The target was a DoxX family membrane protein from Corynebacterium. Its site was a mostly helical surface, with a broad nonpolar stretch bordered by lysines and arginines.

Target sequence: MSMQIPESVRLAAVLVPLAGVGALHFPPKTARVVDRLIPEFLPGPKRAWTVGSGVIEVGTAAALLMPRTRSAAATVAAVLLTALWVGNIKMAWDWRGKSPSKRAIAYGRLPLQIPLIAAARSLR

The starting design was a 64-residue minibinder with two helices: MSEREAVLYLSSVELISVAALVEEALRPGDDPELVRRGVEALYAFIRLDQREMIEEVDEEEEED

This is the structural model for those sequences.
């Protein structure tokens, strides 16, 4: 699959969401949305996790732009996207009793995330 | 950016990237109608995803 897709397209597909999502971790209004996603079992203030993960995400996006660090950044991006995919599996389980349309998006996201994870791995 | 706009962005941005990957994966088959239909189906899914995610946020606010 990814071998036929140009590197520039694979790079943009990984880099753009990482930069955009990471950037939303810092303004107060959008950071509150991210705070709600931080698992309750993690110690310390949720805002610290929000800011820290935002730094990692933006930093990874920046490192993807630089050829010298791209391979290492792609590994970090693949780990982050895989963790998100696992989180979406949990969401699919939590939503199994919801309306058909909500179940359709929860279940449909799972296979759709695979090409994105593969794209990140291909940039290593 | 508002909280609602952030929810929409966070829910959809990766799926938009997936649509770009799918478009390029289908291009070598030289069937532009298949490419268009595949991309349109993904954007229909994205619109449904955005609608359902904002509906969930609204329902949680009503319960609080």
């Amino acid at each position: 699959m990814s071998m036929q897709i140009p590197e520039s397209v694979r790079l943009a597909a990984v880099l753009v969401p990482l930069a955009g999502v990471g950037a939303l971790h810092f303004p107060p209004k959008t950071a509150r949305v991210v705070d709600r996603l931080i698992p309750e079992f993690l110690p310390g203030p949720k805002r610290a996790w929000t800011v820290g993960s935002g730094v990692i995400e933006v930093g990874t996006a920046a490192a993807l732009l630089m050829p010298r660090t791209r391979s290492a950044a792609a590994t970090v991006a693949a780990v982050l996207l895989t963790a998100l995919w696992v989180g979406n599996i949990k969401m699919a389980w939590d939503w199994r009793g919801k309306s058909p349309s909500k179940r359709a998006i929860a279940y449909g996201r799972l296979p759709l995330q695979i090409p994105l994870i593969a794209a990140a791995r291909s940039l290593r | 950016m508002s909280e609602r706009e952030a929810v929409l962005y966070l829910s959809s941005v990766e799926l938009i990237s997936v649509a770009a990957l799918v478009e390029e994966a289908l291009r070598p088959g030289d069937d532009p109608e298949l490419v268009r239909r595949g991309v349109e189906a993904l954007y229909a899914f994205i619109r449904l995803d955005q609608r359902e995610m904002i509906e969930e946020v609204d329902e949680e606010e009503e319960e609080d």

All structures were modelled, and every effect on binding described here came from a calculation rather than a measurement. Substitutions were always made in the binder, and each variant was built on and compared with the current lead, initially the starting design.

In trial 1, V18→S/L42→S greatly decreased predicted affinity. Both original side chains, one from each binder helix, had rested against target L112. S18 kept that contact and added a hydrogen bond to the L112 backbone, whereas S42 had no lasting contact with the target. The new bond apparently could not compensate for the reduced nonpolar cover around this leucine.

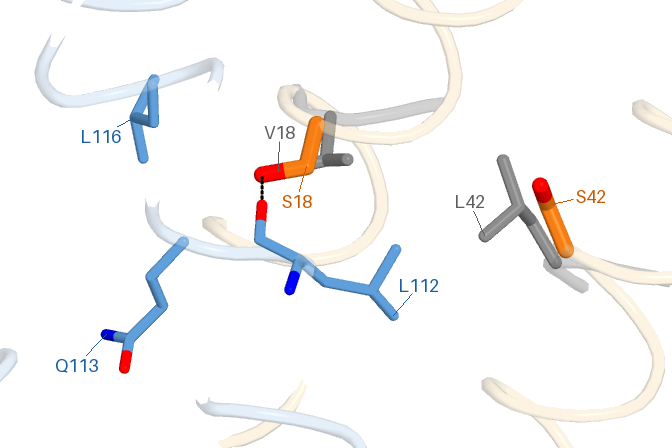
V18→S/L42→S beside target L112, Q113 and L116, with old side chains in gray, new ones in orange and target residues in blue. Only one of the repeated predictions is pictured each time, with dashes for its possible hydrogen bonds; some don't hold up in repeat predictions, and the text doesn't count them.

Trial 2, S2→N/A20→V/L21→V, was predicted to be deleterious. Binder L21, in the first helix, had nestled among target I5, R10, A13, P115, L116 and A119; the shorter valine only grazed I5, A13 and P115. Positions 2 and 20 made little contact before or after, so lost reach at position 21 was the likeliest cause.

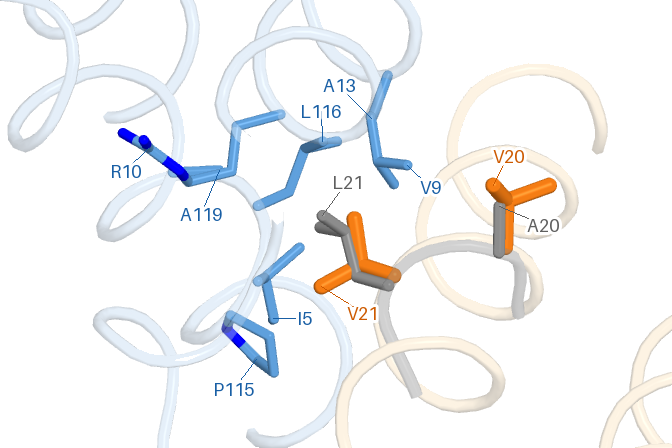
L21→V/A20→V with target I5, V9, A13, P115 and L116.

E14→D/V18→A/L42→Y, in trial 3, was predicted to be very harmful. In the current lead, binder E14 lay against target L116, and V18 and L42 against target L112. The variant could not be placed reliably, leaving its contacts and the cause of the loss unknown.

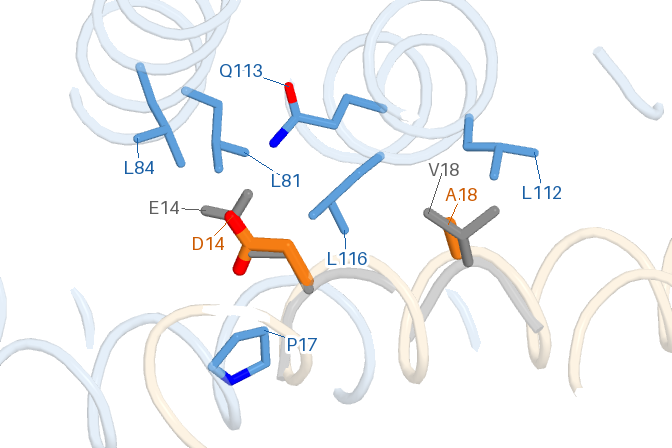
E14→D/V18→A near target L112, Q113 and L116.

With S17→N/E24→V in trial 4, predicted affinity decreased sharply. Binder S17 had hydrogen-bonded to the backbone of target A13; asparagine instead lay against A13 and P17. Binder position 24 kept target I5 but lost V9, and binder L21 parted from target A119. The larger residue at 17 may have crowded a close approach between helices, although it was not tested alone.

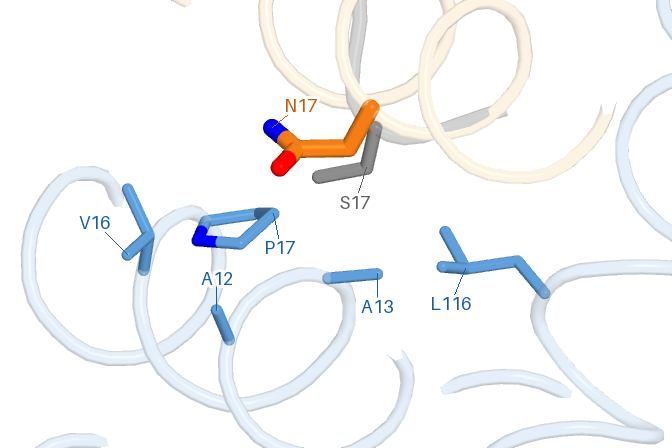
S17→N facing target A13, V16 and P17.

Trial 5 introduced E3→Q/E14→P/D49→I and was predicted to be strongly deleterious. Binder position 3 lost its salt bridges to target R32 and R36, and position 49 its bridge to target R109, while P14 only brushed target P17 and L116. Links from binder S11 to target R109 and from binder E59 to target K102 also disappeared. Losing acidic partners for the basic rim plausibly contributed.

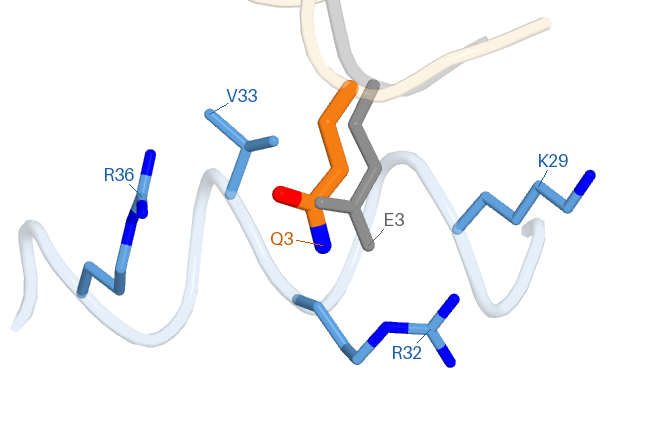
E3→Q alongside target K29, R32, V33 and R36.

In trial 6, E3→R/L21→I/F45→M produced a large decrease in predicted affinity. No dependable binding arrangement emerged. The substitutions reversed a charge facing target R32 and R36, reshaped the well-embedded binder L21, and removed a second-helix ring that had covered target I105, G108, R109 and L112. Any of these could have mattered.

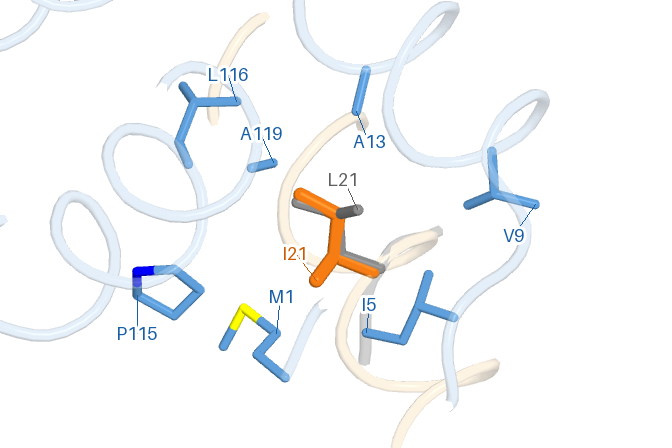
L21→I among target I5, A13, P115, L116 and A119.

In trial 7, S17→A/V57→Y produced a large increase in predicted affinity, and the variant became the current lead. Binder A17 stayed against target A13 without the serine's hydrogen bond. Y57 lightly touched target R36, where valine had made no stable contact. Binder E61 gained a salt bridge to R36, while binder E59 lost its bridge to target K102. Alanine favors helices and may have suited the tight, nonpolar spot, but its effect could not be separated from the changes near R36.

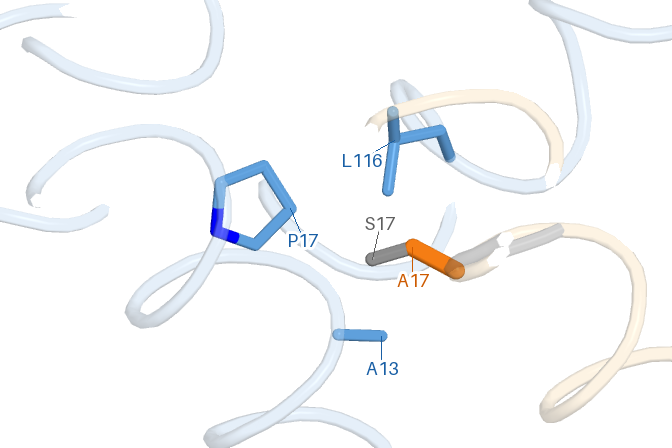
S17→A next to target A13, P17 and L116.

Trial 8, E14→K/E24→D, was predicted to be harmful. Lysine at 14 kept target L116 and reached L84, but gave up the hydrogen bond to target Q113 that glutamate made in the current lead. The shorter D24 retained target V9 and lost I5. Binder S11 also lost its hydrogen bond to target R109, so several losses may have combined.

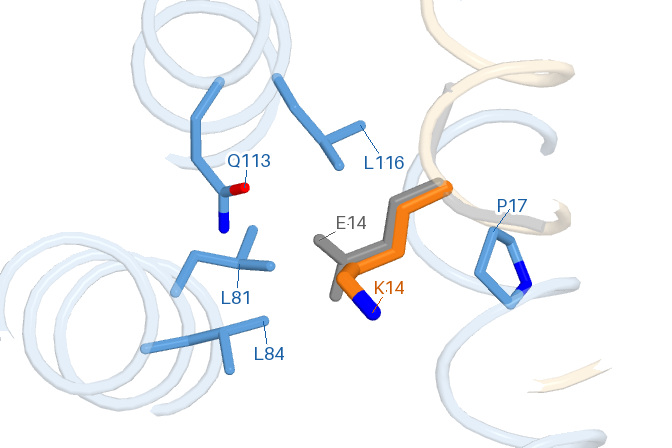
E14→K with target L84, Q113 and L116.

M1→K/E3→D/A20→L decreased predicted affinity in trial 9. Binder M1 had lain across target L24 and T30, which lysine did not. D3 preserved the salt bridge to target R32 but no longer met K29 or V33. New contacts, including binder L20 against target V9, seemingly failed to offset the looser packing at the binder's N terminus.

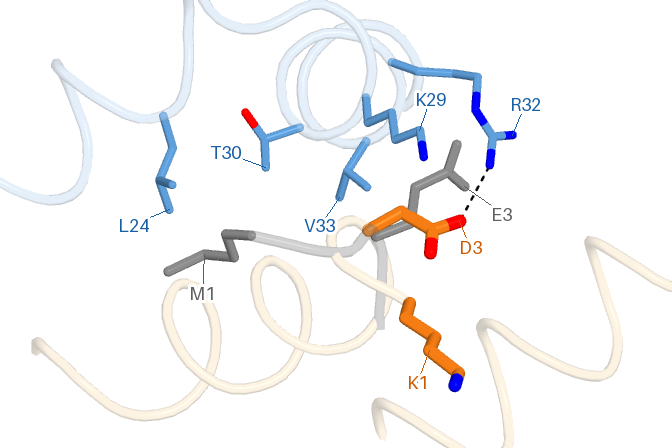
E3→D/M1→K near target L24, K29, T30, R32 and V33.

Y9→F/E24→A, in trial 10, was predicted to be neutral and was not carried forward. Phenylalanine covered target G20, V21 and L24 just as tyrosine had, suggesting that the hydroxyl was dispensable. Binder A24 kept target I5 and lost V9 without evident net cost.

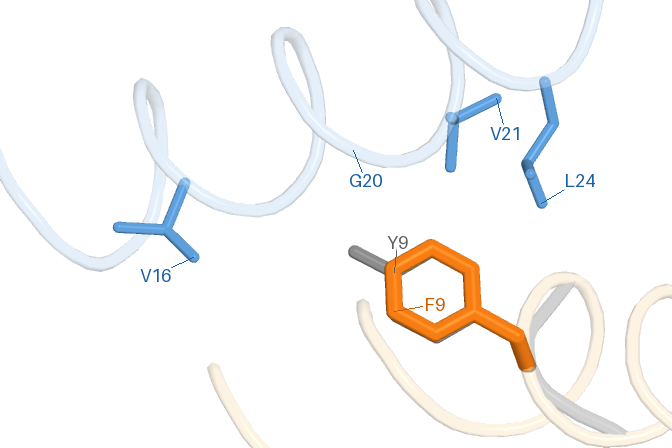
Y9→F opposite target V16, G20, V21 and L24.

Trial 11, Y9→F/V13→T/V18→T, was predicted to be harmless, and the current lead was retained. F9 again matched the tyrosine's contacts, and T13 remained on target P17. T18 kept target L112, hydrogen-bonded to its backbone and also reached P115. Threonine's valine-like shape probably allowed the packing to survive the added polarity.

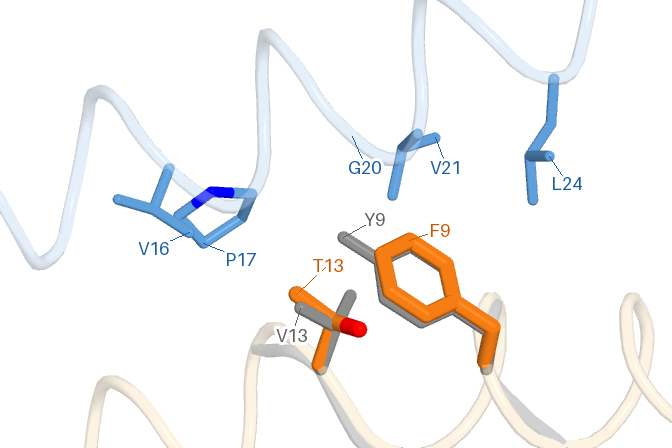
Y9→F/V13→T along target P17, G20, V21 and L24.

After E3→Q/Y9→M/L21→V in trial 12, predicted affinity decreased. Q3 exchanged the salt bridge with target R32 for a hydrogen bond to the backbone of target K29, and M9 lacked the ring's contact with target V21. Valine at binder position 21 again only skimmed the pocket that leucine had filled, consistent with a need for length there.

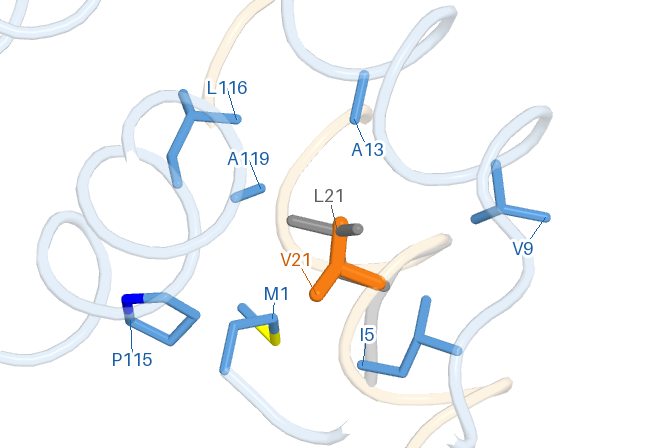
L21→V amid target M1, I5, A13 and P115.

Trial 13 combined E24→D/E56→D and was predicted to be deleterious. D24 still met target I5 and V9. In the second helix, D56 kept target W95 and the salt bridge to K98 but lost K102. Both charges were conserved, so shorter reach or aspartate's weaker helix preference may have been responsible.

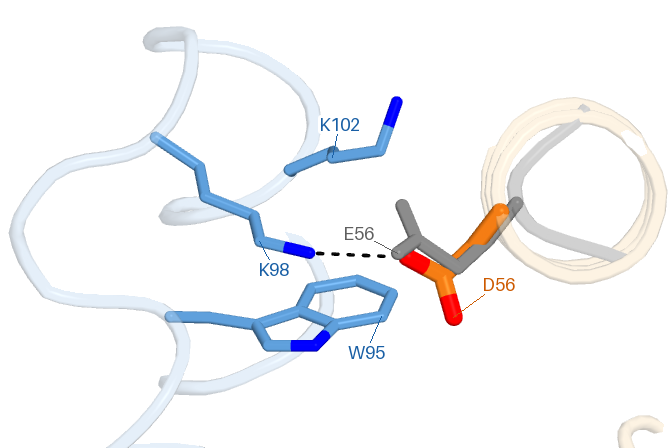
E56→D beside target W95, K98 and K102.

In trial 14, Y9→F/F45→L/E60→D was predicted to be harmful. Leucine at 45 held target I105 but lost G108, R109 and L112, and D60 lacked the glutamate's salt bridge to target R36. F9 preserved its contacts and had appeared in neutral variants, which pointed to the other two substitutions.

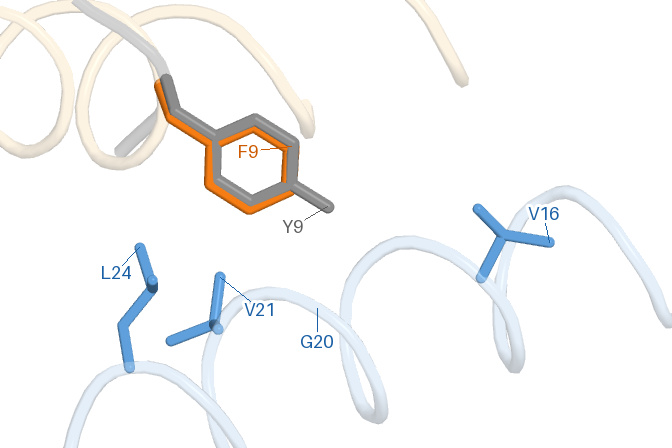
Y9→F with target V16, G20, V21 and L24.

A25→F/F45→E/E56→K caused a steep decrease in predicted affinity in trial 15. The variant's placement was too uncertain to assign contacts. Judging from the current lead, it added bulk beside target I5, put a charge where a ring had covered target I105 and L112, and set a lysine against target K98 and K102. Each was a plausible liability.

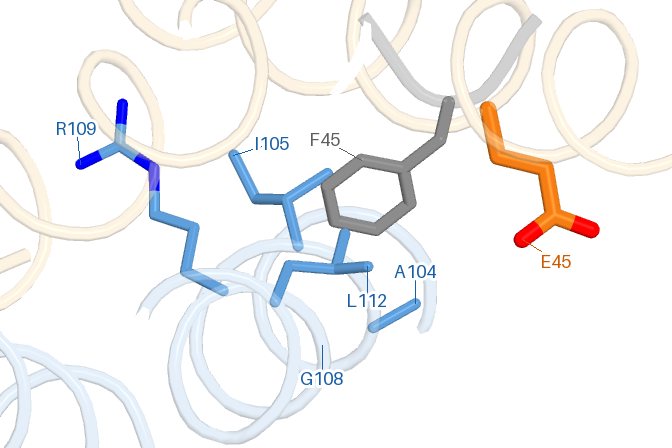
F45→E overlaid on the current lead's pose, with target I105, G108, R109 and L112.

Trial 16, V13→S/E14→P/D64→Q, was predicted to be beneficial, and this variant became the current lead. S13 stayed on target P17, which binder A17 now also met. P14 lost the hydrogen bond to target Q113 and only grazed P17, L84 and L116. Q64 gave up a salt bridge to target R36, and binder S11 its hydrogen bond to target R109. These contacts did not readily explain the gain. Proline might have adjusted the first helix, but it had also been present in the strongly deleterious trial 5.

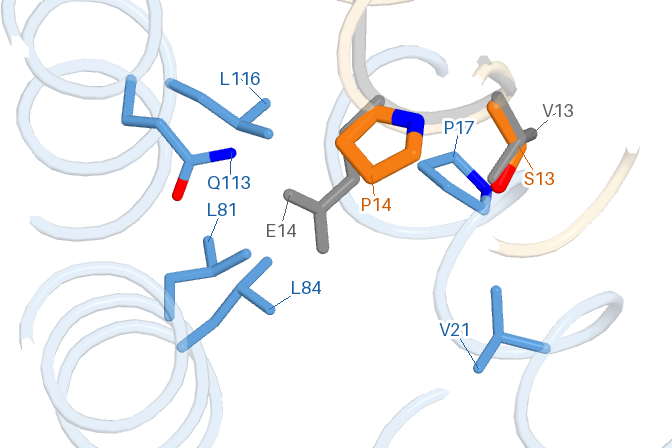
E14→P/V13→S near target P17, L84, Q113 and L116.

In trial 17, Y9→E/E24→D/F45→L was predicted to be highly deleterious. No trustworthy model of the complex was obtained. Glutamate at 9 would have faced nonpolar target G20, V21 and L24 in place of an aromatic ring, possibly compounding two substitutions already seen in variants with decreased predicted affinity.

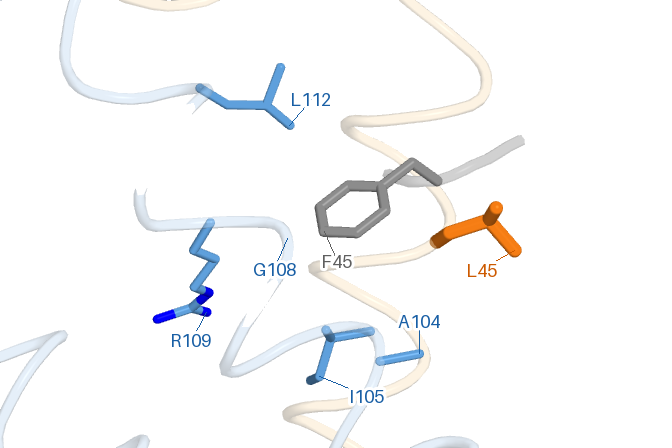
F45→L superimposed on the current lead's pose, with target I105, G108, R109 and L112.

M1→T/A6→L, in trial 18, decreased predicted affinity. Leucine at 6 extended alanine's contact with target T30 to L24 and V33, but T1 lost methionine's hold on L24 and T30, and binder A17 separated from target P17. Extra bulk at 6 apparently did not replace the methionine and may have displaced the helix.

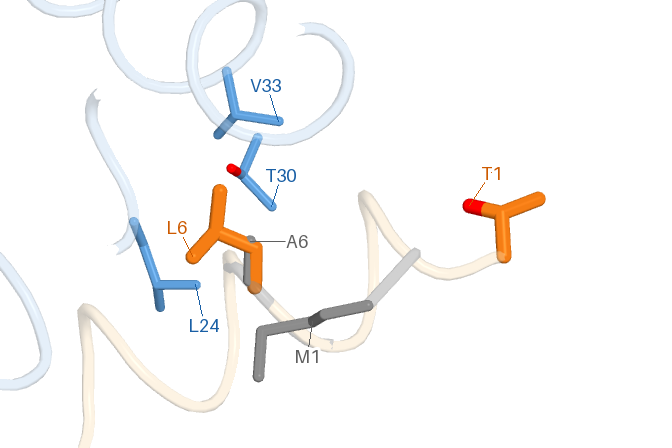
A6→L/M1→T beside target L24, T30 and V33.

The best design overall came from trial 16 and carried V13→S/E14→P/S17→A/V57→Y/D64→Q. Its predicted affinity was far higher than that of the starting design, and its interface was modelled with confidence.

Final sequence: MSEREAVLYLSSSPLIAVAALVEEALRPGDDPELVRRGVEALYAFIRLDQREMIEEYDEEEEEQ

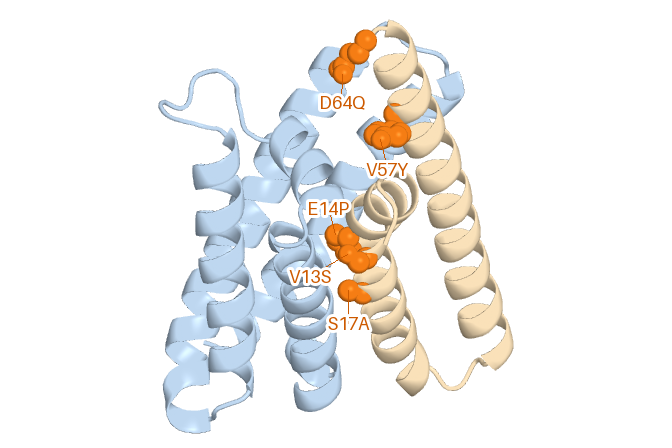
The final complex, with the target in pale blue, the binder in pale orange and side chains that differ from the start as orange spheres.

Taken together, the predictions favored a binder with a nonpolar contact face and acidic edges, although every preference was inferred from combined substitutions. Along the first helix, they favored leucine at 21 to fill the pocket around target I5, A13, P115 and L116, a small alanine at 17 against target A13 and P17, and an aromatic ring at 9 over target G20, V21 and L24. Methionine at 1 covered target L24 and T30. Around target L112, they favored valine or threonine at 18, leucine at 42 and phenylalanine at 45. At the edges, binder E3 paired with target R32, D49 with target R109, E52 and E55 with target K102, and E56 with target K98, while binder Y57 and E61 met target R36.

The predictions disfavored variants that put β-branched residues at 21, removed the ring at 45 or 9, replaced binder M1 or L42, or placed asparagine at 17. They also disfavored those that neutralized or reversed the acids at 3, 49 and 56, or shortened interface glutamates to aspartate. Added hydrogen bonds did not appear to make up for lost nonpolar packing.